# Shaping a nanobody against holo-[acyl-carrier-protein] synthase

The target is holo-[acyl-carrier-protein] synthase from Pseudomonadota, the enzyme that attaches a phosphopantetheine arm to acyl carrier protein.

Target sequence: MIVGLGTDLVEIARMERLLARHGDRALTRLLHVQERAECPRAPDRAARFLARRFAAKEAAAKALGTGIANGIRFADLQVSHDDRGRPLLNLHGEARQHAQALGATGHHLSISDEQTHALAFVVLESSD

Starting nanobody: EVQLVESGGGLVKPGGSLRLSCAASGFTISDYTTAWFRQAPGKEREFVSAIYYDGSISYADSVKGRFTISRDNAKNSLYLQMNSLRAEDTAVYYCAADDMDVPWDPHPEQYLYWGQGTLVTVSS

Computed backbone of the complex, before any changes:
Amino acid sequence: MIVGLGTDLVEIARMERLLARHGDRALTRLLHVQERAECPRAPDRAARFLARRFAAKEAAAKALGTGIANGIRFADLQVSHDDRGRPLLNLHGEARQHAQALGATGHHLSISDEQTHALAFVVLESSD
Amino acid sequence: EVQLVESGGGLVKPGGSLRLSCAASGFTISDYTTAWFRQAPGKEREFVSAIYYDGSISYADSVKGRFTISRDNAKNSLYLQMNSLRAEDTAVYYCAADDMDVPWDPHPEQYLYWGQGTLVTVSS
């Protein structure tokens, strides 16, 4: 049973402006520590990386029904990948507790991007 | 130069009210996430309330229904109306601002700019 659903669309140019203005502060604000280690150094690749992660985290927050609120941070909505490169969502802290309160036993993440935007889609499901 | 100056603190009896003000200069307040934090003696600075860059508002659970955050863009000022004050509201109250255009974060380390603080004492 689907217990949560969220999507988000992010302009890559918005992430370019954030990185140009704030540098490493943007990475620290938006990324889990393991995600920061994966971030490319080249500015255009970093902006695309960050747009994908931002979209995924916003979609996850929408699926939880809270937004980024109630102690939930961007860093708590970690994106990782399996051996085939498929994006995975890892929930930490308050985000994990909210998912458990919804009865979510599974979560799914899909990310797509084009020249100007990144899109993410998150589904939370219960085994029931 | 970005500056935040708080005012309006003082001594008030339990059940009373105070209004805190934060005058901002060097930036347009409506373009920033702006927040109130407080620090009681011997405790860490804690989140009270914020108005985000997108205009949305959040409150700490301990103050919901009693405190109201607002801003006046013409006066470039942030306000905190505090009603039904309790002894545990005693703290130095700080105005904070951050220019990063992303959703709010209740942790004080995520805010670049801080005022000097204004003391609120709730006591019989």
């Amino acid at each position: 049973m689907i217990v949560g659903l969220g999507t988000d669309l992010v302009e890559i140019a918005r992430m370019e402006r954030l990185l140009a203005r704030h540098g490493d502060r943007a990475l620290t604000r938006l990324l889990h520590v393991q995600e920061r280690a994966e971030c490319p150094r080249a500015p255009d690749r970093a902006a695309r990386f960050l747009a994908r992660r931002f979209a995924a985290k916003e979609a996850a927050a929408k699926a939880l029904g809270t937004g980024i609120a109630n102690g939930i941070r961007f860093a708590d909505l970690q994106v990782s990948h399996d051996d085939r490169g498929r994006p995975l969502l890892n929930l930490h802290g308050e985000a994990r507790q909210h998912a458990q309160a919804l009865g979510a036993t599974g979560h799914h993440l899909s990310i797509s991007d084009e020249q100007t935007h990144a899109l993410a889609f998150v589904v939370l499901e219960s085994s029931d | 130069e970005v500056q935040l100056v708080e005012s309006g603190g003082g001594l008030v009896k339990p059940g009373g009210s105070l209004r805190l003000s934060c005058a901002a200069s060097g930036f347009t307040i409506s373009d920033y996430t702006t927040a109130w934090f407080r620090q009681a003696p011997g405790k860490e600075r804690e989140f009270v309330s914020a108005i985000y860059y997108d205009g949305s508002i959040s409150y700490a659970d301990s103050v919901k229904g009693r405190f109201t955050i607002s801003r006046d863009n013409a006066k470039n000022s942030l306000y905190l109306q505090m009603n039904s004050l309790r002894a545990e509201d005693t703290a130095v109250y700080y105005c904070a601002a951050d220019d990063m255009d992303v959703p709010w974060d209740p942790h004080p380390e995520q805010y670049l700019y801080w005022g000097q603080g204004t003391l609120v004492t709730v006591s019989s």

Numbering is sequential along each chain, rather than by an antibody scheme. The target site combines positive charge with hydrophobic surface. Helices supply Arg14, Arg21, Arg25 and Arg29, along with Leu18, Leu30, Phe54 and Phe74, while a loop adds Ile68 and Arg73. The nanobody meets it mainly through its CDR3 loop.

All structures and binding effects here come from computer modelling, not measurement. Each round edits the parent, the best nanobody so far, and is compared with it.

## Round 1: p.Asp99Ile

In CDR3, p.Asp99Ile is predicted to leave binding about the same. Aspartate forms a salt bridge with target Arg21. Isoleucine instead lies against target Leu18, Ala26 and Leu30, with a backbone hydrogen bond to Arg14. Hydrophobic contact may offset the lost charge pair, but the nanobody also docks differently. The parent stays.

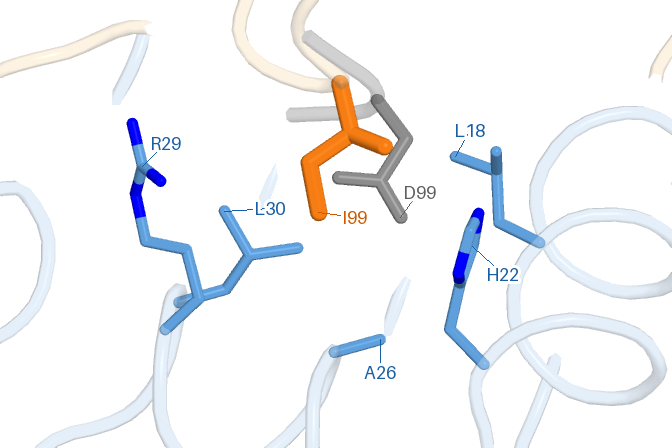
Edit p.Asp99Ile with the old binder laid onto the new pose: old side chain gray, new orange, and target residues, including Leu18, Ala26 and Leu30, blue. These views use one predicted model apiece and draw its polar contacts as dashes; some don't hold up in repeat predictions, and the text doesn't count them.

## Round 2: p.Val102Trp

The CDR3 edit p.Val102Trp is predicted to weaken binding and is dropped. Valine nestles among target Leu18, Arg29, Leu30 and Phe54, whereas the variant cannot be placed reliably. The indole ring is probably too large for this hollow.

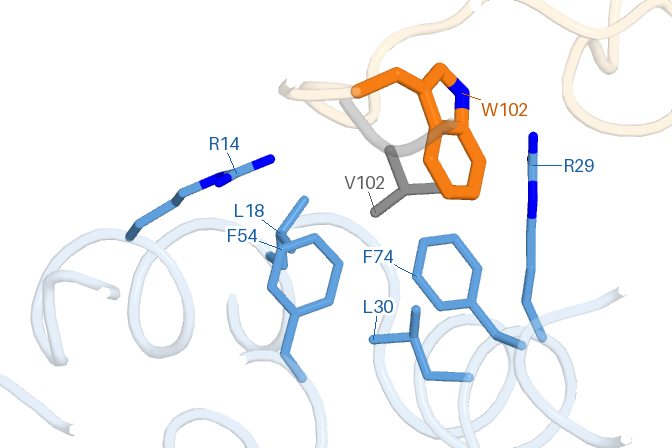
Edit p.Val102Trp among target Leu18, Leu30 and Phe54.

## Round 3: p.Asp98Glu

Also in CDR3, p.Asp98Glu is predicted to be harmful, so aspartate stays. It forms salt bridges with target Arg25 and Arg29, while glutamate's contacts are uncertain. Since the charge is unchanged, side-chain length seems to matter.

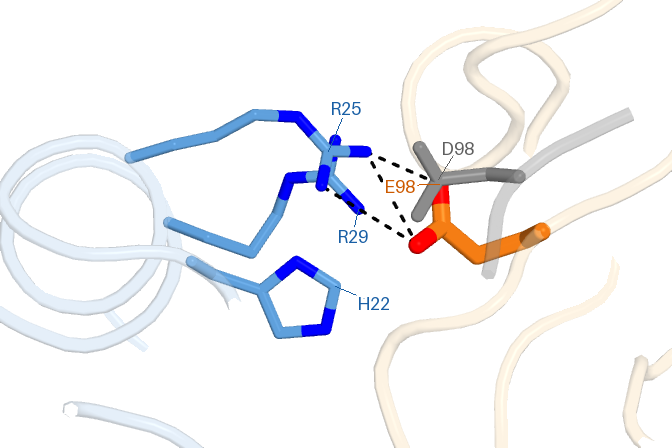
Edit p.Asp98Glu beside target Arg25 and Arg29.

## Round 4: p.Pro103Tyr

Weaker binding is predicted for p.Pro103Tyr, which is discarded. This CDR3 proline rests on target Ile68 and Phe74. No dependable structure emerges with tyrosine, which may crowd the patch or loosen the loop.

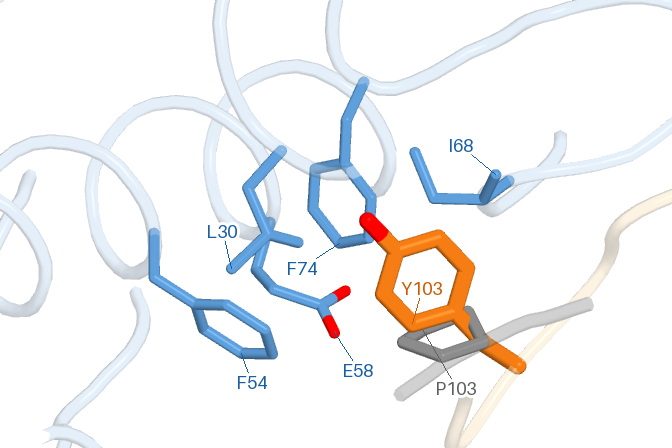
Edit p.Pro103Tyr, overlaid on the parent's pose, near target Ile68 and Phe74.

## Round 5: p.Leu112Asp

Late in CDR3, p.Leu112Asp is predicted to be harmful and is not kept. Leucine lies against target Arg25, and the variant's placement is unclear. Arginine offers a hydrocarbon stem as well as a charge, so a nonpolar neighbour may suit it better here than an acid.

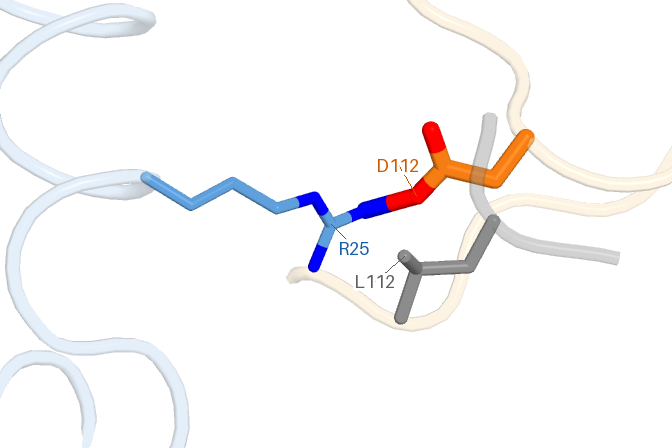
Edit p.Leu112Asp beside target Arg25.

## Round 6: p.Pro103Ile

The edit p.Pro103Ile is predicted to weaken binding, and the parent stands. Isoleucine could in principle suit proline's target partners, Ile68 and Phe74, yet it yields no trustworthy complex. Hydrophobicity alone seems insufficient, perhaps because proline's ring also restrains the backbone.

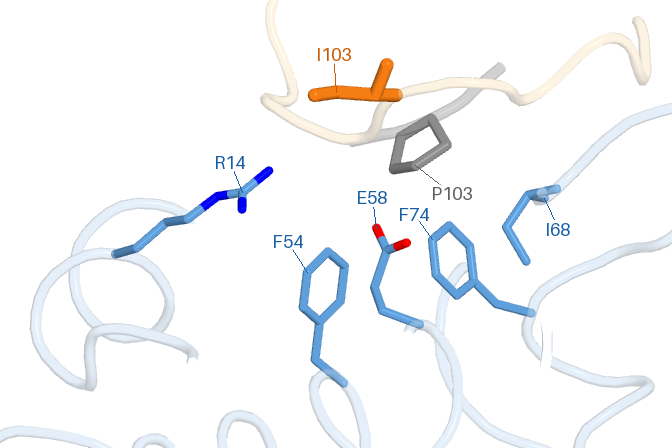
Edit p.Pro103Ile near target Phe54, Ile68 and Phe74.

## Round 7: p.Pro103Thr and p.His107Ala

Together, the CDR3 edits p.Pro103Thr and p.His107Ala are predicted to be harmful, and neither is kept. They remove the ring touching target Ile68 and Phe74, and a histidine that leans on and hydrogen-bonds to target Arg73. The variant's contacts are unresolved, and either loss could be responsible.

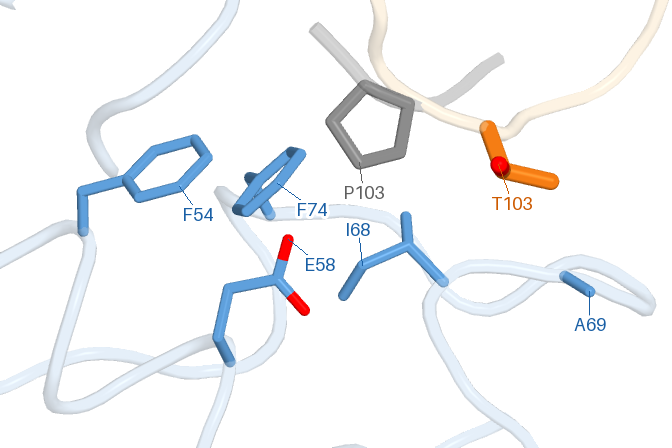
Edit p.Pro103Thr near target Ile68 and Phe74.

## Round 8: p.Tyr32Phe and p.Asp99Glu

Pairing p.Tyr32Phe in CDR1 with p.Asp99Glu in CDR3 is predicted to weaken binding, so both are dropped. In the parent, tyrosine grazes target Arg21 and aspartate pairs with its charge. Losing the hydroxyl or lengthening the acid might disturb this arrangement, but the variant has no reliable structure and the effects cannot be separated.

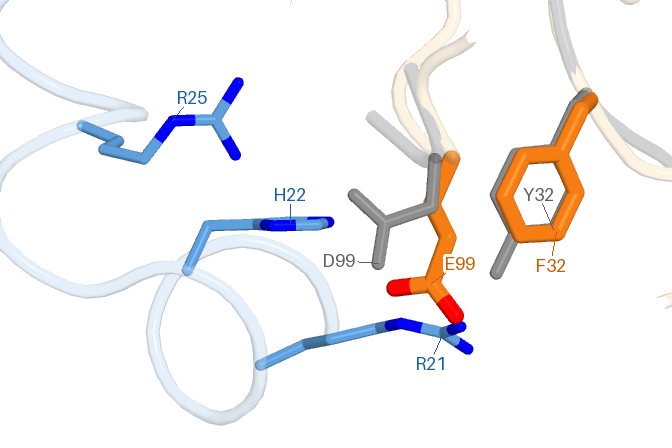
Edits p.Tyr32Phe and p.Asp99Glu, overlaid on the parent's pose, near target Arg21.

## Round 9: p.Asp98Gln

The edit p.Asp98Gln is predicted to be harmful and is set aside. Its geometry is uncertain, but a neutral amide cannot reproduce the salt bridges to target Arg25 and Arg29. Taken with round 3, this suggests a preference for a short acid.

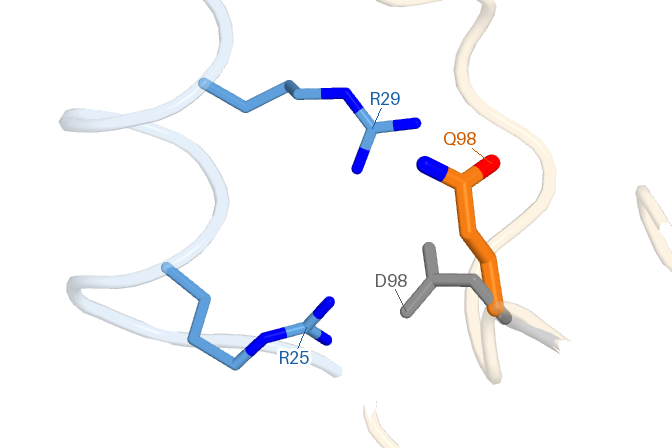
Edit p.Asp98Gln, overlaid on the parent's pose, beside target Arg25 and Arg29.

## Round 10: p.Asp101Tyr and p.Val102Ile

Combining p.Asp101Tyr and p.Val102Ile in CDR3 is predicted to weaken binding, leaving the parent in place. Binder Asp101 makes a backbone hydrogen bond to target Arg14, and binder Val102 occupies the hydrophobic hollow. The variant does not dock convincingly; added bulk at either position, or the lost charge, may be why.

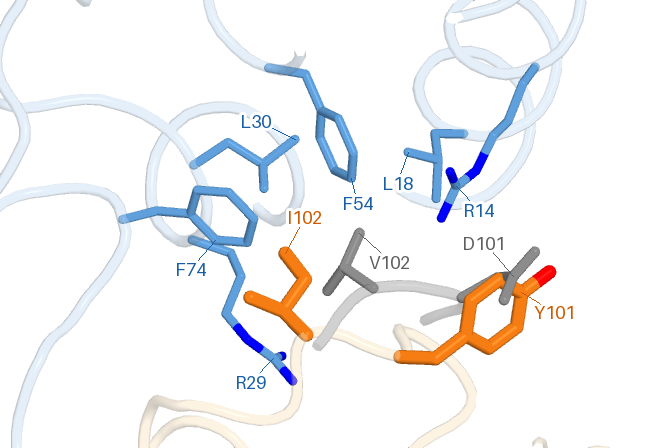
Edits p.Asp101Tyr and p.Val102Ile, overlaid on the parent's pose, near target Arg14, Leu18 and Phe54.

## Round 11: p.Trp104Leu and p.Gln110Tyr

The CDR3 pair p.Trp104Leu and p.Gln110Tyr is predicted to be harmless but no better, and is not carried forward. Position 104 trades a light touch on target Ile68 for packing against Arg29. Tyrosine keeps glutamine's contacts with target Arg29 and reaches Arg73, but loses the backbone hydrogen bond to Arg25. Elsewhere, binder Glu109 gains a salt bridge to target Arg73, while binder Val102 leaves target Arg29. Gains and losses plausibly cancel.

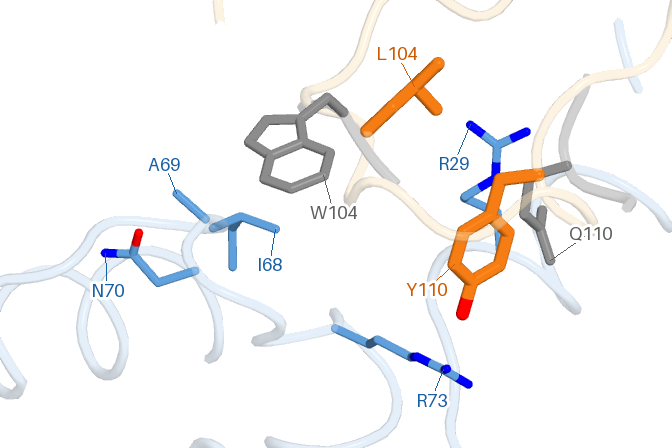
Edits p.Trp104Leu and p.Gln110Tyr near target Arg29, Ile68 and Arg73.

## Round 12: p.Gln110Asn

The edit p.Gln110Asn is predicted to strengthen binding and enters the parent. Asparagine retains the backbone hydrogen bond to target Arg25 and the packing against Arg29. It gives up its backbone bond to that second arginine, and binder Pro103 gains one. The shorter amide may let CDR3 settle more comfortably around target Arg29.

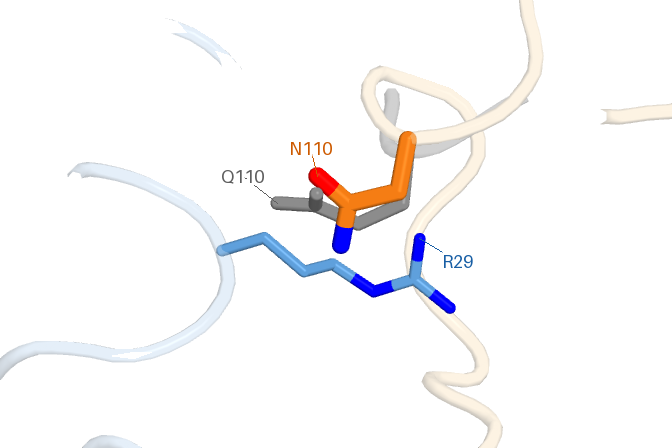
Edit p.Gln110Asn beside target Arg29.

## Round 13: p.Tyr53Arg and p.Trp104Met

Jointly, p.Tyr53Arg in CDR2 and p.Trp104Met in CDR3 are predicted to be helpful, and both are kept. Tyrosine brushes target Arg14, whereas the new arginine finds no lasting partner. Tryptophan rests on target Ala69, whereas methionine only skims Arg29 and Ile68.

These contacts hardly explain the gain, which may be indirect. Binder Val102 now reaches target Phe74, and binder Asn110 gains hydrogen bonding to target Arg29. Meanwhile, binder Pro103 and His107 lose their hydrogen bonds to target Arg29 and Arg73, respectively. Neither edit can be credited alone.

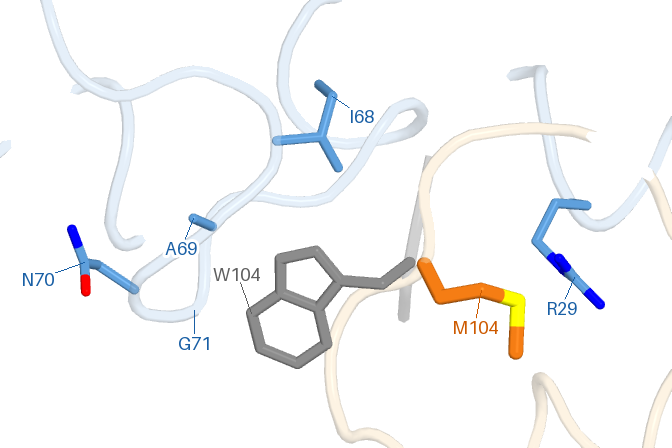
Edit p.Trp104Met near target Arg29, Ile68 and Ala69.

## Round 14: p.Val102Ile

Alone, p.Val102Ile is predicted to weaken binding, so valine remains. Both side chains contact target Leu18, Leu30 and Phe54, but isoleucine touches Arg29 in place of Phe74. As with tryptophan, the likely problem is size, here just one extra carbon.

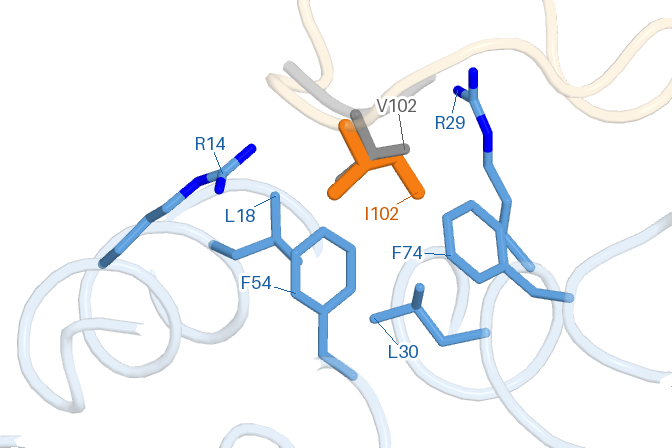
Edit p.Val102Ile among target Leu18, Arg29, Leu30, Phe54 and Phe74.

## Round 15: p.Asp105Glu

Little change in binding is predicted for p.Asp105Glu in CDR3, and the parent is retained. Aspartate lies against target Arg73, while glutamate only grazes Ile68 and Ile72. That arginine contact apparently contributes little overall.

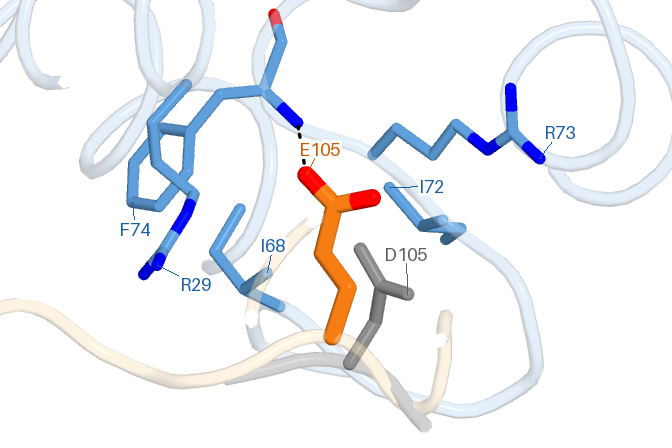
Edit p.Asp105Glu near target Ile68, Ile72 and Arg73.

## Round 16: p.Pro103Tyr

On the current parent, p.Pro103Tyr is predicted to weaken binding greatly and is rejected. Proline now sits against target Phe54 as well as Ile68 and Phe74, and tyrosine again gives no credible placement. A snugger fit may leave even less room for a large ring.

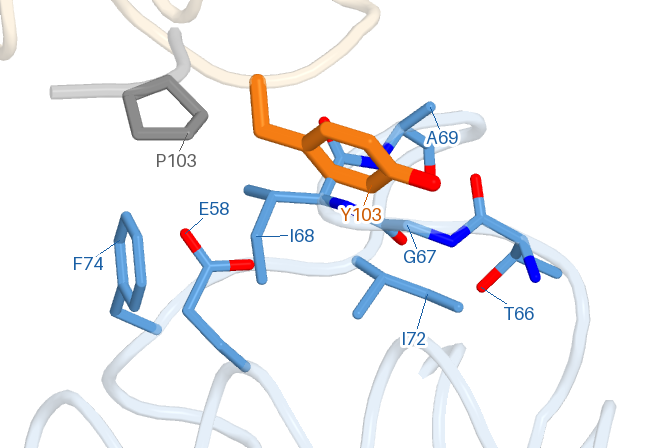
Edit p.Pro103Tyr, overlaid on the parent's pose, near target Glu58, Ile68 and Phe74.

## Round 17: p.Asp105Gly

The edit p.Asp105Gly is predicted to strengthen binding and is adopted. Glycine gives up aspartate's contact with target Arg73 and merely brushes Ile68. However, binder His107 now rests on target Gly71, hydrogen-bonds to its backbone and regains the hydrogen bond to Arg73. Since glutamate brings no such benefit, glycine's small size or backbone freedom may be what lets the histidine approach.

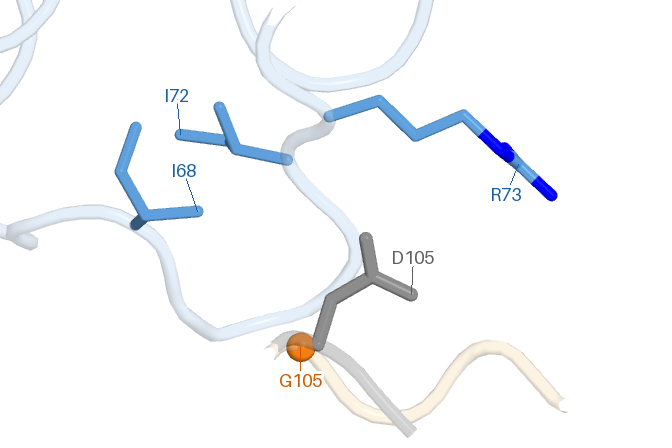
Edit p.Asp105Gly near target Ile68, Ile72 and Arg73.

## What this target wants from a binder

The best design carries p.Tyr53Arg, p.Trp104Met, p.Asp105Gly and p.Gln110Asn. It is predicted to bind far better than the start, with moderate confidence in the modelled interface.

Final nanobody: EVQLVESGGGLVKPGGSLRLSCAASGFTISDYTTAWFRQAPGKEREFVSAIYRDGSISYADSVKGRFTISRDNAKNSLYLQMNSLRAEDTAVYYCAADDMDVPMGPHPENYLYWGQGTLVTVSS

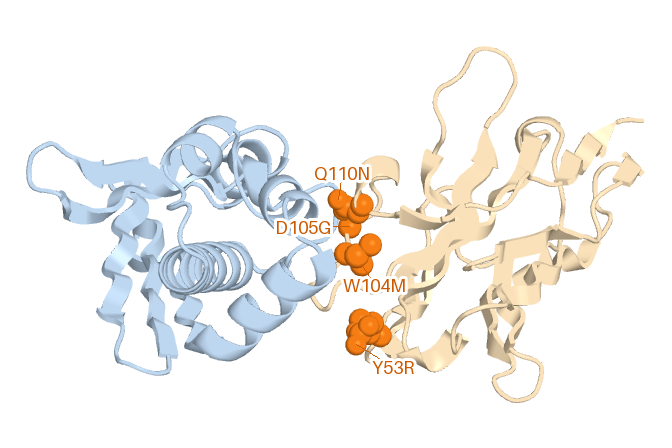
The final complex, with the target pale blue, the binder pale orange and side chains that differ from the start as orange spheres.

The predictions favor a CDR3 with a compact hydrophobic centre: binder Val102 and Pro103 together cover target Leu18, Leu30, Phe54, Ile68 and Phe74. Binder Met100, never varied, lies along the target helices from Leu18 to Arg29.

Around that centre, they favor well-fitted partners for the target's arginines. Arg25 takes a short acid at binder position 98 and a nonpolar leucine at 112, and Arg29 takes a short amide at 110. Binder Asp101 makes a backbone hydrogen bond to target Arg14, and binder Asp99 pairs with target Arg21, although isoleucine is tolerated there in a different pose. Binder His107 and Glu109 engage target Arg73, with glycine at 105 apparently helping the histidine into place. Binder Arg53 and Met104 are supported only as a pair.

The predictions argue against enlarging binder Val102, replacing Pro103, swapping Asp98 for a longer acid or amide, and putting aspartate at 112. Even on this arginine-rich site, they favor negative charge only where the side chain also fits.